# Designing an antibody Fv against a Streptomyces DUF7848 protein

The surface covered by this antibody Fv lay across strands, loops and helices of its target, a DUF7848 domain-containing protein from Streptomyces. The strands offered an isoleucine among small polar side chains, the loops carried aspartates, and one helix presented a tryptophan alongside lysine and arginine.

Target sequence: MPARSVWRFVNYTISHVSEAGVTWEIFCATFGCADSHIADRDKKCSEWAMRHTAKTDHELFRRACTDHARVTVSSLPTESPSAMPLDRA

Starting design: VH: EVQLQQSGAELVKAGASVKLSCPASGLTFTSAHMHWVKQRPEQGLEWIGRINLRNGNTKFDPKFQGKATITADTSSNTAYLQLSSLTSEDTAVYYCAREKDAGFLYWGQGTTLTVSS VL: DIQMTQSSSSFSVSLGDRVTITCKATEDIYDSLAWYQQKPGSAPRLLISGASTLQTGVPSRFSGSGSGKDYTLSITSLQTEDVATYYCQQTEESPFTFGGGTKLEIK

Co-folded model of the target and the binder:
């Protein structure tokens, strides 16, 4: 790297963790019922809930959709005319 | 990186009780449920039950009601399986497992329980 | 409760074979089915969830299919490392029951 002045900057990137995917869950909210369902698609959980209602007459459900993010930290030069990342090792 | 590090093998007398542990460590992309599975020697897998680690709610196979109790310690991220009134039918390997997208993706190494007369 | 039946407890197979393992539920399970591989001394390994979704790191020679009550696991071009016991599991409703298992043995 050119050696006049090197500025150190920390860049943060946030991205979806694709290998974890999106998890869909649905929980029966009827008091005393602990039944729930997990699937890789919202439609599967919704269909399960309708089947649960047909069997139990329970009508209220809590839905959850979960994904994950990764923050990547790096020290990179900036493209400022007067500033290069300064790293004084 | 996800590890379900189960407690070590147990040798216990018939009629006694035992408590098996499953502390979870590492980053996980799983639901809050911890499942327990039994496997007797040279036999198949049996689902025992599960606990929601966030709220403590449990579900059991009716075959294990009165035999099995599942608890959790949220401060240590650990689930427990207690088996009571042990008989030779309880001699088995017991697995804990974490669910991901309607499948048990992460399994403990299993705890061997031997019930002696 | 939903019961799961694997009609064959064992198959004698040859390397390179196409192997099909079947699993039948007593009720519709709406593709809520998982397949596991287990080798002696090890915990089961998840191969397939949702009847047909192949898990990361599982070889593409494995596939799942079926609907309603009837499901299959297929292995094309059987390899030595595929010799194991295979279990299905329904994930539609508790108790989340397993099939009895199907053991593959080399002829």
């Amino acid at each position: 790297m050119p050696a006049r002045s090197v500025w150190r900057f920390v860049n943060y990137t946030i991205s979806h963790v694709s290998e974890a995917g999106v998890t869909w869950e649905i929980f029966c909210a009827t008091f005393g019922c602990a039944d729930s369902h997990i699937a890789d698609r919202d439609k599967k959980c919704s269909e399960w809930a309708m089947r649960h209602t047909a069997k139990t007459d329970h009508e209220l459900f809590r839905r959850a959709c979960t994904d994950h993010a990764r923050v990547t930290v790096s020290s990179l030069p900036t493209e400022s005319p007067s500033a290069m990342p300064l790293d004084r090792a | 990186e996800v590890q379900l590090q189960q407690s070590g093998a147990e040798l216990v007398k018939a009629g006694a009780s035992v408590k098996l542990s499953c502390p979870a460590s590492g980053l996980t992309f799983t639901s809050a449920h911890m499942h327990w599975v039994k496997q007797r020697p040279e036999q198949g897998l049996e689902w025992i039950g599960r606990i929601n680690l966030r709220n403590g709610n449990t579900k059991f196979d009716p075959k294990f009601q009165g035999k099995a109790t599942i608890t959790a310690d949220t401060s240590s991220n650990t689930a427990y399986l207690q088996l009571s009134s042990l008989t030779s039918e309880d001699t088995a390997v017991y697995y804990c497992a974490r669910e991901k997208d309607a499948g048990f993706l992460y399994w403990g190494q299993g705890t061997t329980l031997t019930v002696s007369s | 409760d939903i019961q799961m039946t694997q009609s064959s407890s064992s198959f004698s197979v040859s390397l390179g074979d196409r192997v099909t393992i079947t699993c039948k539920a007593t009720e519709d399970i709406y593709d809520s089915l998982a397949w596991y591989q287990q080798k002696p001394g090890s915990a089961p390994r998840l191969l397939i969830s949702g009847a047909s979704t192949l898990q990361t790191g599982v070889p593409s020679r494995f596939s799942g299919s079926g609907s309603g009550k009837d499901y299959t696991l297929s292995i094309t071009s059987l390899q030595t490392e595929d010799v194991a016991t295979y279990y299905c599991q329904q994930t539609e409703e508790s108790p989340f029951t397993f099939g009895g298992g199907t053991k593959l043995e080399i002829k």

Residues are numbered sequentially along each chain, not by an antibody convention. All structures and outcomes below are model predictions, and none was tested experimentally. Each round mutated the working design, meaning the best so far, and was judged against it. Only a variant that outperformed it was carried forward.

## Round 1: heavy-chain R50I + light-chain Y30F

Heavy-chain Arg50 hydrogen-bonded to target Ser36 and the Ala34 backbone, while light-chain Tyr30 rested against target Arg51. The pair was predicted to weaken binding. Ile50 made no lasting contact, whereas Phe30 kept the packing, so the lost arginine hydrogen bonds were the likelier cause.

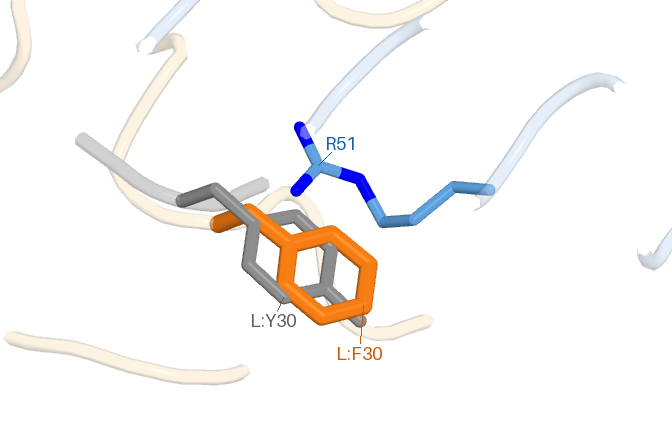
Light-chain Y30F beside target Arg51, with the old side chain gray, the new one orange and the target blue. These views use one predicted model apiece and draw its polar contacts as dashes; the text follows the consensus of the predictions, so the two can differ.

## Round 2: heavy-chain K100T

Heavy-chain Lys100 hydrogen-bonded to target Thr23 and the Ala20 backbone. Predicted affinity was essentially unchanged. Thr100 only grazed target Ile38, and heavy-chain Phe29 left target Ala20 and His68. Heavy-chain Thr30, however, engaged target Thr23 and Thr66, which may have compensated.

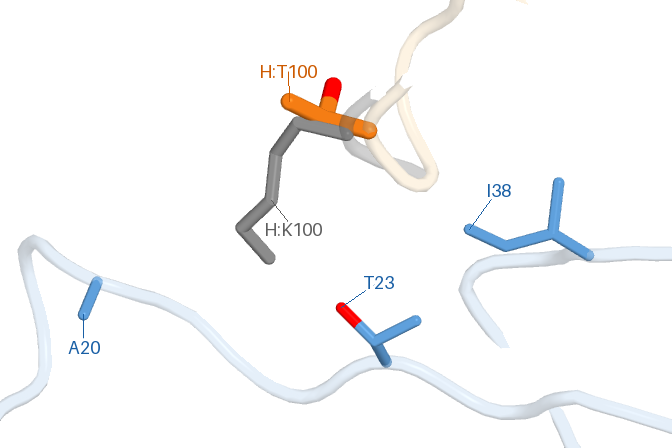
Heavy-chain K100T with target Ala20, Thr23 and Ile38.

## Round 3: heavy-chain E99W

Heavy-chain Glu99 lay against target Ile38. The tryptophan variant underperformed in silico. It could not be placed reliably on the target, so crowding by the large indole ring remained only a guess.

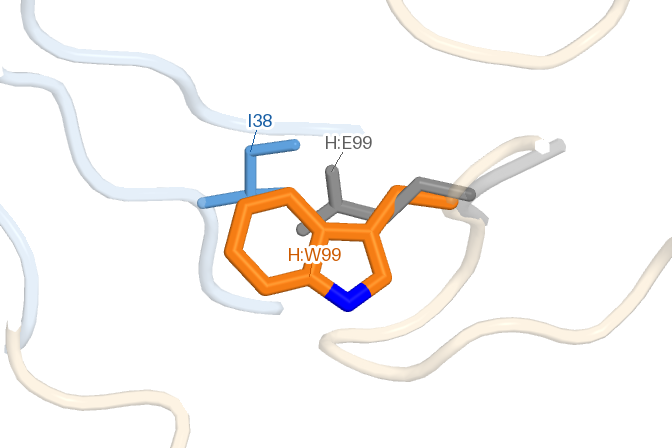
Heavy-chain E99W near target Ile38.

## Round 4: heavy-chain F29K + light-chain S32L

Heavy-chain Phe29 nestled against target Val17, Ala20 and His68, and light-chain Ser32 brushed target His37. Predicted affinity decreased. Leu32 packed against that histidine, but Lys29 found no stable partner, and the binder shifted, trading some polar contacts for others. Lysine probably suited the partly nonpolar patch poorly, although neither mutation was tried alone.

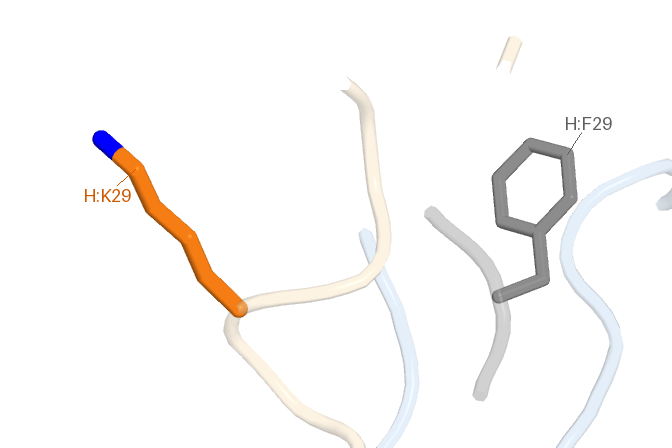
Heavy-chain F29K, with the old binder superimposed on the new pose and no target residue near enough to draw.

## Round 5: heavy-chain S31H + H33L

Heavy-chain Ser31 lightly touched target Glu25 and Ile38, as heavy-chain His33 did target Phe27 and Ser36. The predicted effect was strongly negative. No dependable binding geometry emerged, and such faint original contacts did not explain so large a loss.

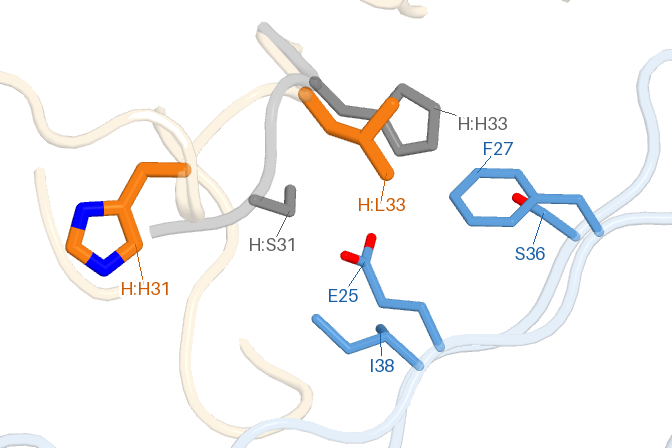
Heavy-chain S31H + H33L overlaid on the earlier pose, with target Glu25, Phe27, Ser36 and Ile38.

## Round 6: heavy-chain K100M

Methionine replaced heavy-chain Lys100, the hydrogen-bond partner of target Ala20 and Thr23. The variant performed about equally in silico. Met100 packed against the alanine, and heavy-chain Thr30 again gained contacts as Phe29 lost them. As in round 2, the lysine's charge appeared dispensable.

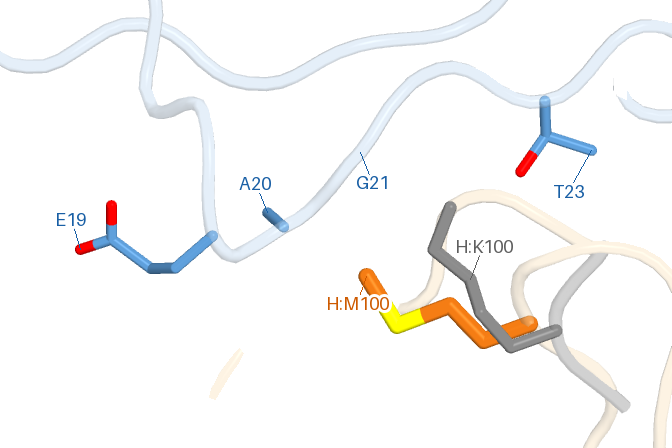
Heavy-chain K100M with target Glu19, Ala20, Gly21 and Thr23.

## Round 7: light-chain E92K + S94Y

Light-chain Glu92 formed a salt bridge with target Arg51 and, through its backbone, hydrogen bonds to target His37 and Trp48. Light-chain Ser94 skimmed target Asp35. The variant was predicted to bind far more weakly and had no trustworthy pose. Repulsion between lysine and the target's basic helix was plausible, but this round could not separate the mutations.

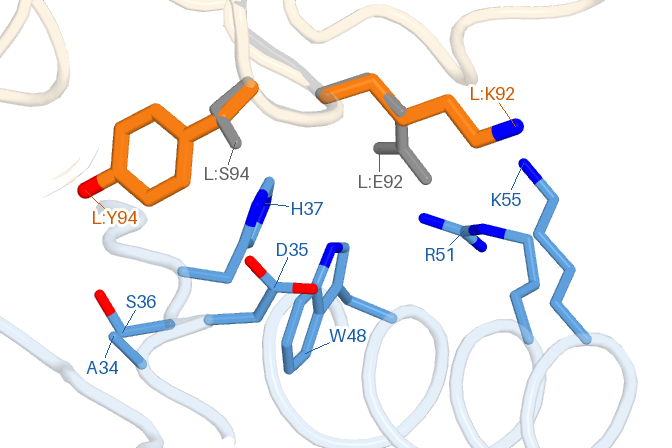
Light-chain E92K + S94Y overlaid on the earlier pose, near target Asp35, His37, Trp48 and Arg51.

## Round 8: heavy-chain S31N

Heavy-chain Ser31 sat just within reach of target Glu25 and Ile38. The predicted effect of asparagine was neutral. Asn31 packed against and hydrogen-bonded to the glutamate, and light-chain Asp31 gained a salt bridge with target Lys44. These polar contacts may only have repaid the cost of displacing water.

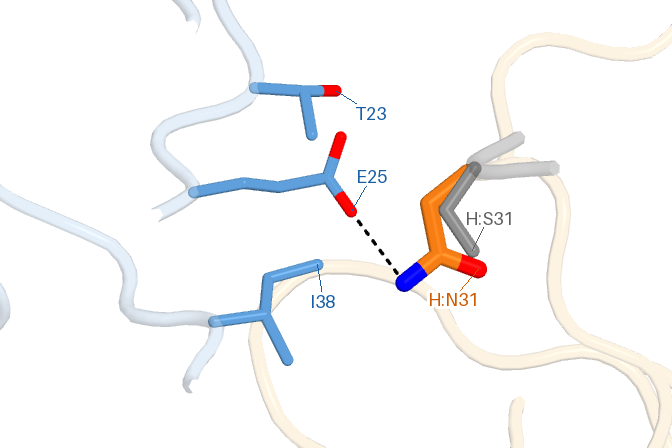
Heavy-chain S31N with target Thr23, Glu25 and Ile38.

## Round 9: light-chain S94Y

Light-chain Ser94 made only glancing contact with target Asp35. Tyrosine was predicted to strengthen binding and entered the working design. Tyr94 lay against target Asp35 and hydrogen-bonded to Ser36, probably bridging a gap that serine could not. Elsewhere, hydrogen bonds to target Glu25 and His37 appeared, while light-chain Glu27 lost its salt bridge. The result also pointed to E92K as the damaging mutation in round 7.

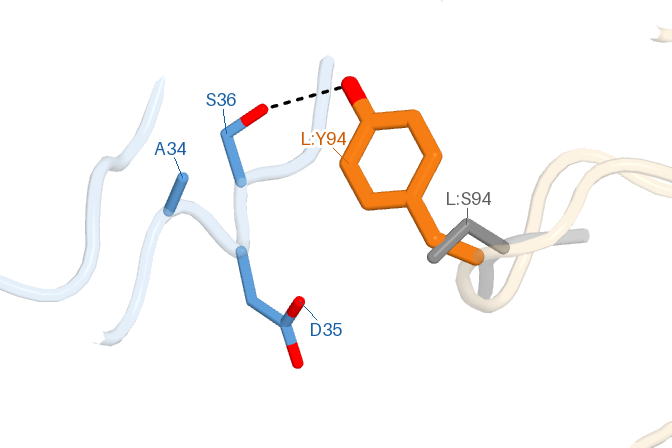
Light-chain S94Y with target Ala34, Asp35 and Ser36.

## Round 10: light-chain E93N

Light-chain Glu93 formed a salt bridge with target Lys55. With asparagine, predicted affinity held steady. Asn93 hydrogen-bonded to target Trp48 and Lys55, apparently an adequate substitute for the charge pair.

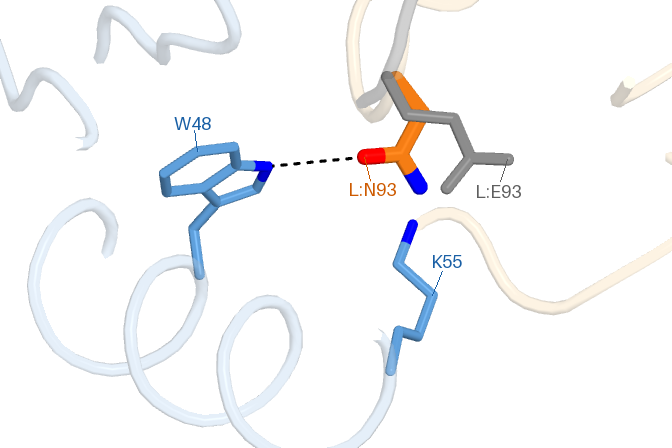
Light-chain E93N with target Trp48 and Lys55.

## Round 11: heavy-chain E99P + D101F

Heavy-chain Glu99 contacted target Ile38, and heavy-chain Asp101 hydrogen-bonded to target Thr23. The combination underperformed in silico. Pro99 kept the isoleucine contact, and Phe101 covered target Gly21, Val22 and Asp40. However, heavy-chain Thr28 and Phe29 lost their hold on target His68, and Phe29 also left target Ala20, perhaps outweighing the gains.

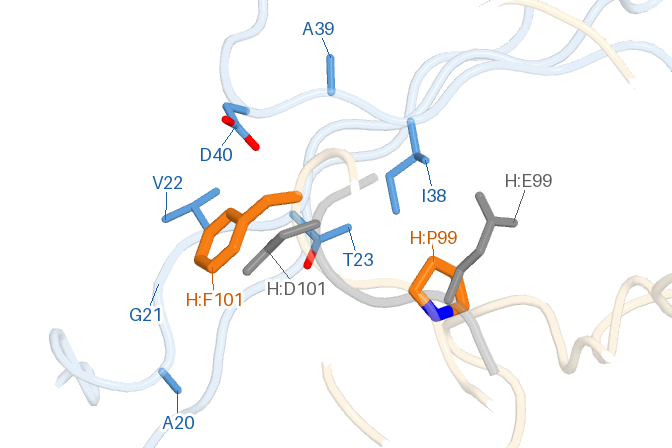
Heavy-chain E99P + D101F with target Gly21, Val22, Thr23, Ile38 and Asp40.

## Round 12: heavy-chain T30S + D101F + light-chain F96Y

Heavy-chain Asp101 hydrogen-bonded to target Thr23, while heavy-chain Thr30 and light-chain Phe96 had no persistent contacts. Predicted affinity increased, and all three mutations joined the working design. Ser30 settled against target Thr23 and Thr66, Phe101 against target Ala20 and Gly21, and Tyr96 grazed target Ile38. Small residues leave backbone exposed for a ring to cover, so added packing may have helped, but no single mutation could be credited.

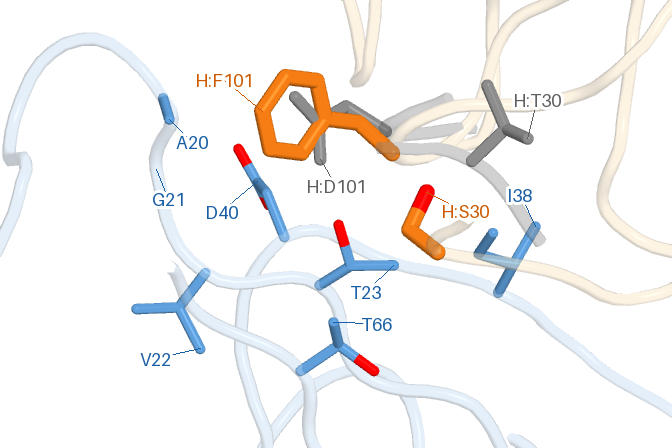
Heavy-chain T30S + D101F with target Ala20, Gly21, Thr23 and Thr66.

## Round 13: heavy-chain F101Y + light-chain Y30F

Heavy-chain Phe101 rested on target Ala20 and Gly21, and light-chain Tyr30 on target Arg51. The variant was predicted to bind about as tightly. Tyr101 hydrogen-bonded to the alanine's backbone, and Phe30 stayed against the arginine. Unless opposing effects cancelled, neither hydroxyl mattered much.

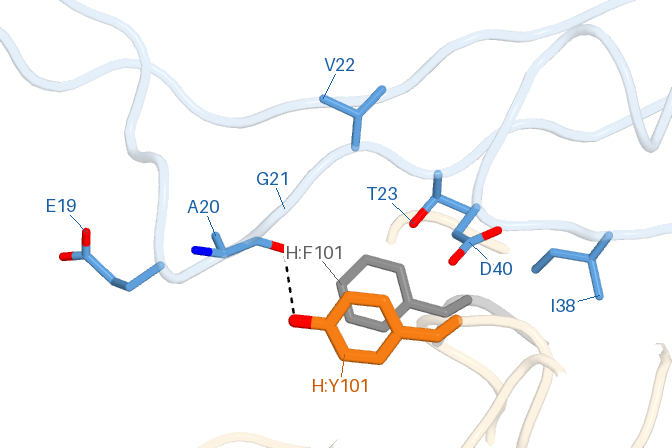
Heavy-chain F101Y with target Ala20, Gly21 and Val22.

## Round 14: heavy-chain A102V + light-chain Y30Q

Heavy-chain Ala102 packed against target Ile38, and light-chain Tyr30 against target Arg51. Predicted affinity decreased sharply, and the complex could not be modelled with confidence. Branched valine may have crowded the isoleucine, or glutamine may have lacked the broad face that a ring offers arginine.

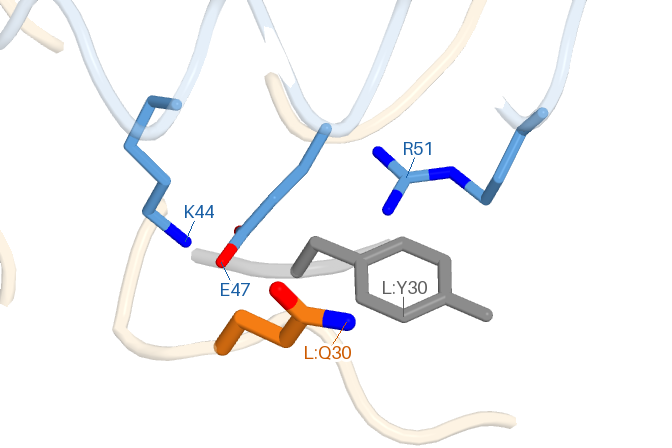
Light-chain Y30Q with target Lys44, Glu47 and Arg51.

## Round 15: heavy-chain S30N + R50F + light-chain Y94Q

Heavy-chain Ser30 touched target Thr23 and Thr66, heavy-chain Arg50 hydrogen-bonded to the target's Ala34 backbone, and light-chain Tyr94 engaged target Asp35 and Ser36. The predicted effect was negative. Asn30 added hydrogen bonds, but Phe50 scarcely reached the alanine, and Gln94 kept the serine bond without packing against the aspartate. Either loss could have been responsible, consistent with rounds 1 and 9.

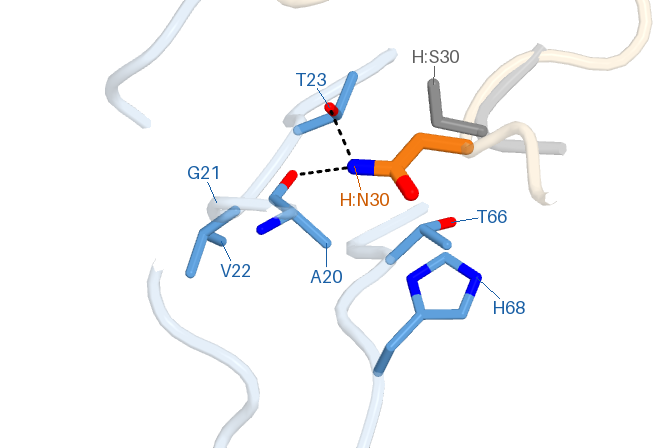
Heavy-chain S30N with target Ala20, Thr23, Thr66 and His68.

## Round 16: heavy-chain K100S + A102S + light-chain S32P

Heavy-chain Lys100 now only brushed target Ala20, Thr23 and His68. Heavy-chain Ala102 lay against target Ile38, and light-chain Ser32 grazed target His37. The variant underperformed by a wide margin in silico. Neither new serine held a contact, and although Pro32 packed against the histidine, light-chain Thr91 lost its backbone hydrogen bond to it. Since position 100 had tolerated change, suspicion fell on added polarity at 102 or proline's rigid backbone.

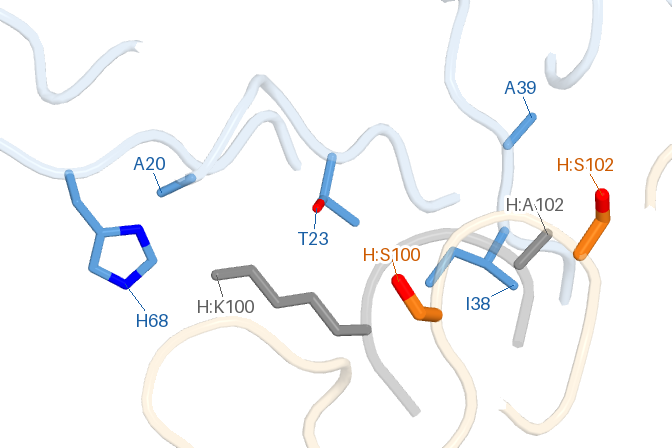
Heavy-chain K100S + A102S with target Ala20, Thr23, Ile38 and His68.

## Round 17: heavy-chain L27Q + E99P

Heavy-chain Leu27 had no regular target partner, and heavy-chain Glu99 leaned on target Ile38. This variant was predicted to bind more tightly and became the working design. Gln27 remained unengaged, and Pro99 kept the packing. The backbones of heavy-chain Lys100 and Ala102 gained hydrogen bonds to target Thr23 and Asp40, respectively, although heavy-chain Lys59 lost its salt bridge.

Proline may have braced the loop, but its effect was not isolated. Pro99 and Phe101 had underperformed together in round 11, so the accompanying mutations evidently mattered.

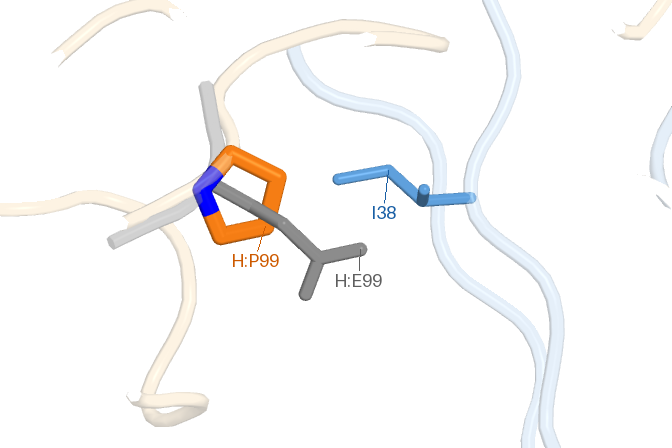
Heavy-chain E99P beside target Ile38.

## Round 18: light-chain D31Q + E93Q

Light-chain Asp31 and Glu93 formed salt bridges with target Lys44 and Lys55, respectively. Predicted affinity stayed about level. Each glutamine hydrogen-bonded to the corresponding lysine, suggesting that neutral polar partners sufficed.

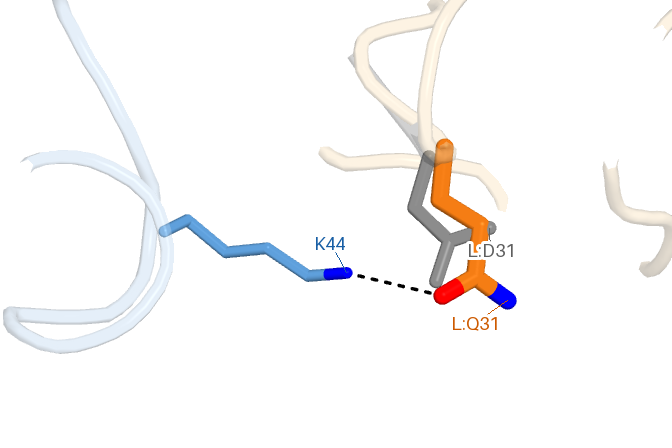
Light-chain D31Q beside target Lys44.

## The final design and what the predictions favored

The round 17 design was the best overall and far outperformed the start in silico, with a confidently modelled interface. It carried heavy-chain L27Q + T30S + E99P + D101F and light-chain S94Y + F96Y.

Final design: VH: EVQLQQSGAELVKAGASVKLSCPASGQTFSSAHMHWVKQRPEQGLEWIGRINLRNGNTKFDPKFQGKATITADTSSNTAYLQLSSLTSEDTAVYYCARPKFAGFLYWGQGTTLTVSS VL: DIQMTQSSSSFSVSLGDRVTITCKATEDIYDSLAWYQQKPGSAPRLLISGASTLQTGVPSRFSGSGSGKDYTLSITSLQTEDVATYYCQQTEEYPYTFGGGTKLEIK

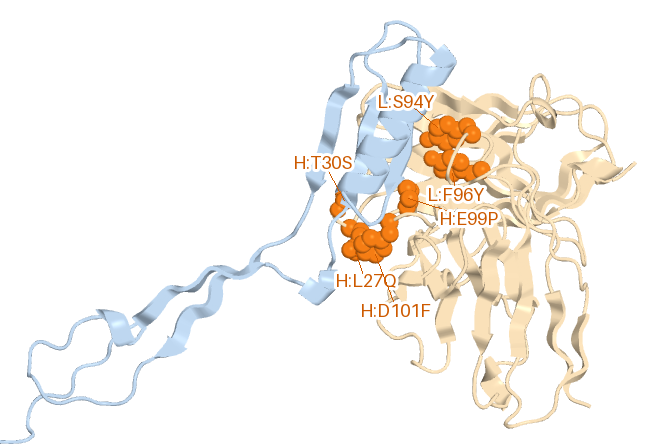
The final complex, with the target pale blue, the binder pale orange and side chains that differ from the start as orange spheres.

Along target Ala34 to Ser36, the predictions favored long-reaching side chains able to hydrogen-bond. Light-chain Tyr94 was the only improvement traced to a single mutation, and both variants lacking heavy-chain Arg50 underperformed, though each carried other changes.

At the basic helix, they favored acidic light-chain Glu92 and an aromatic ring at light-chain position 30, both facing target Arg51. Light-chain positions 31 and 93 accepted either acids or amides opposite the target's lysines.

Around target Ile38 and Ala20 to Thr23, they favored a heavy-chain combination: compact Pro99 and Ala102, an aromatic residue at 101, and small, polar Ser30. Heavy-chain position 100 was more permissive.

The predictions argued against positive charge at light-chain 92 and tryptophan at heavy-chain 99. Less certainly, because the mutations came in groups, they also disfavored lysine at heavy-chain 29, proline at light-chain 32, replacing heavy-chain Ala102, and heavy-chain S31H + H33L.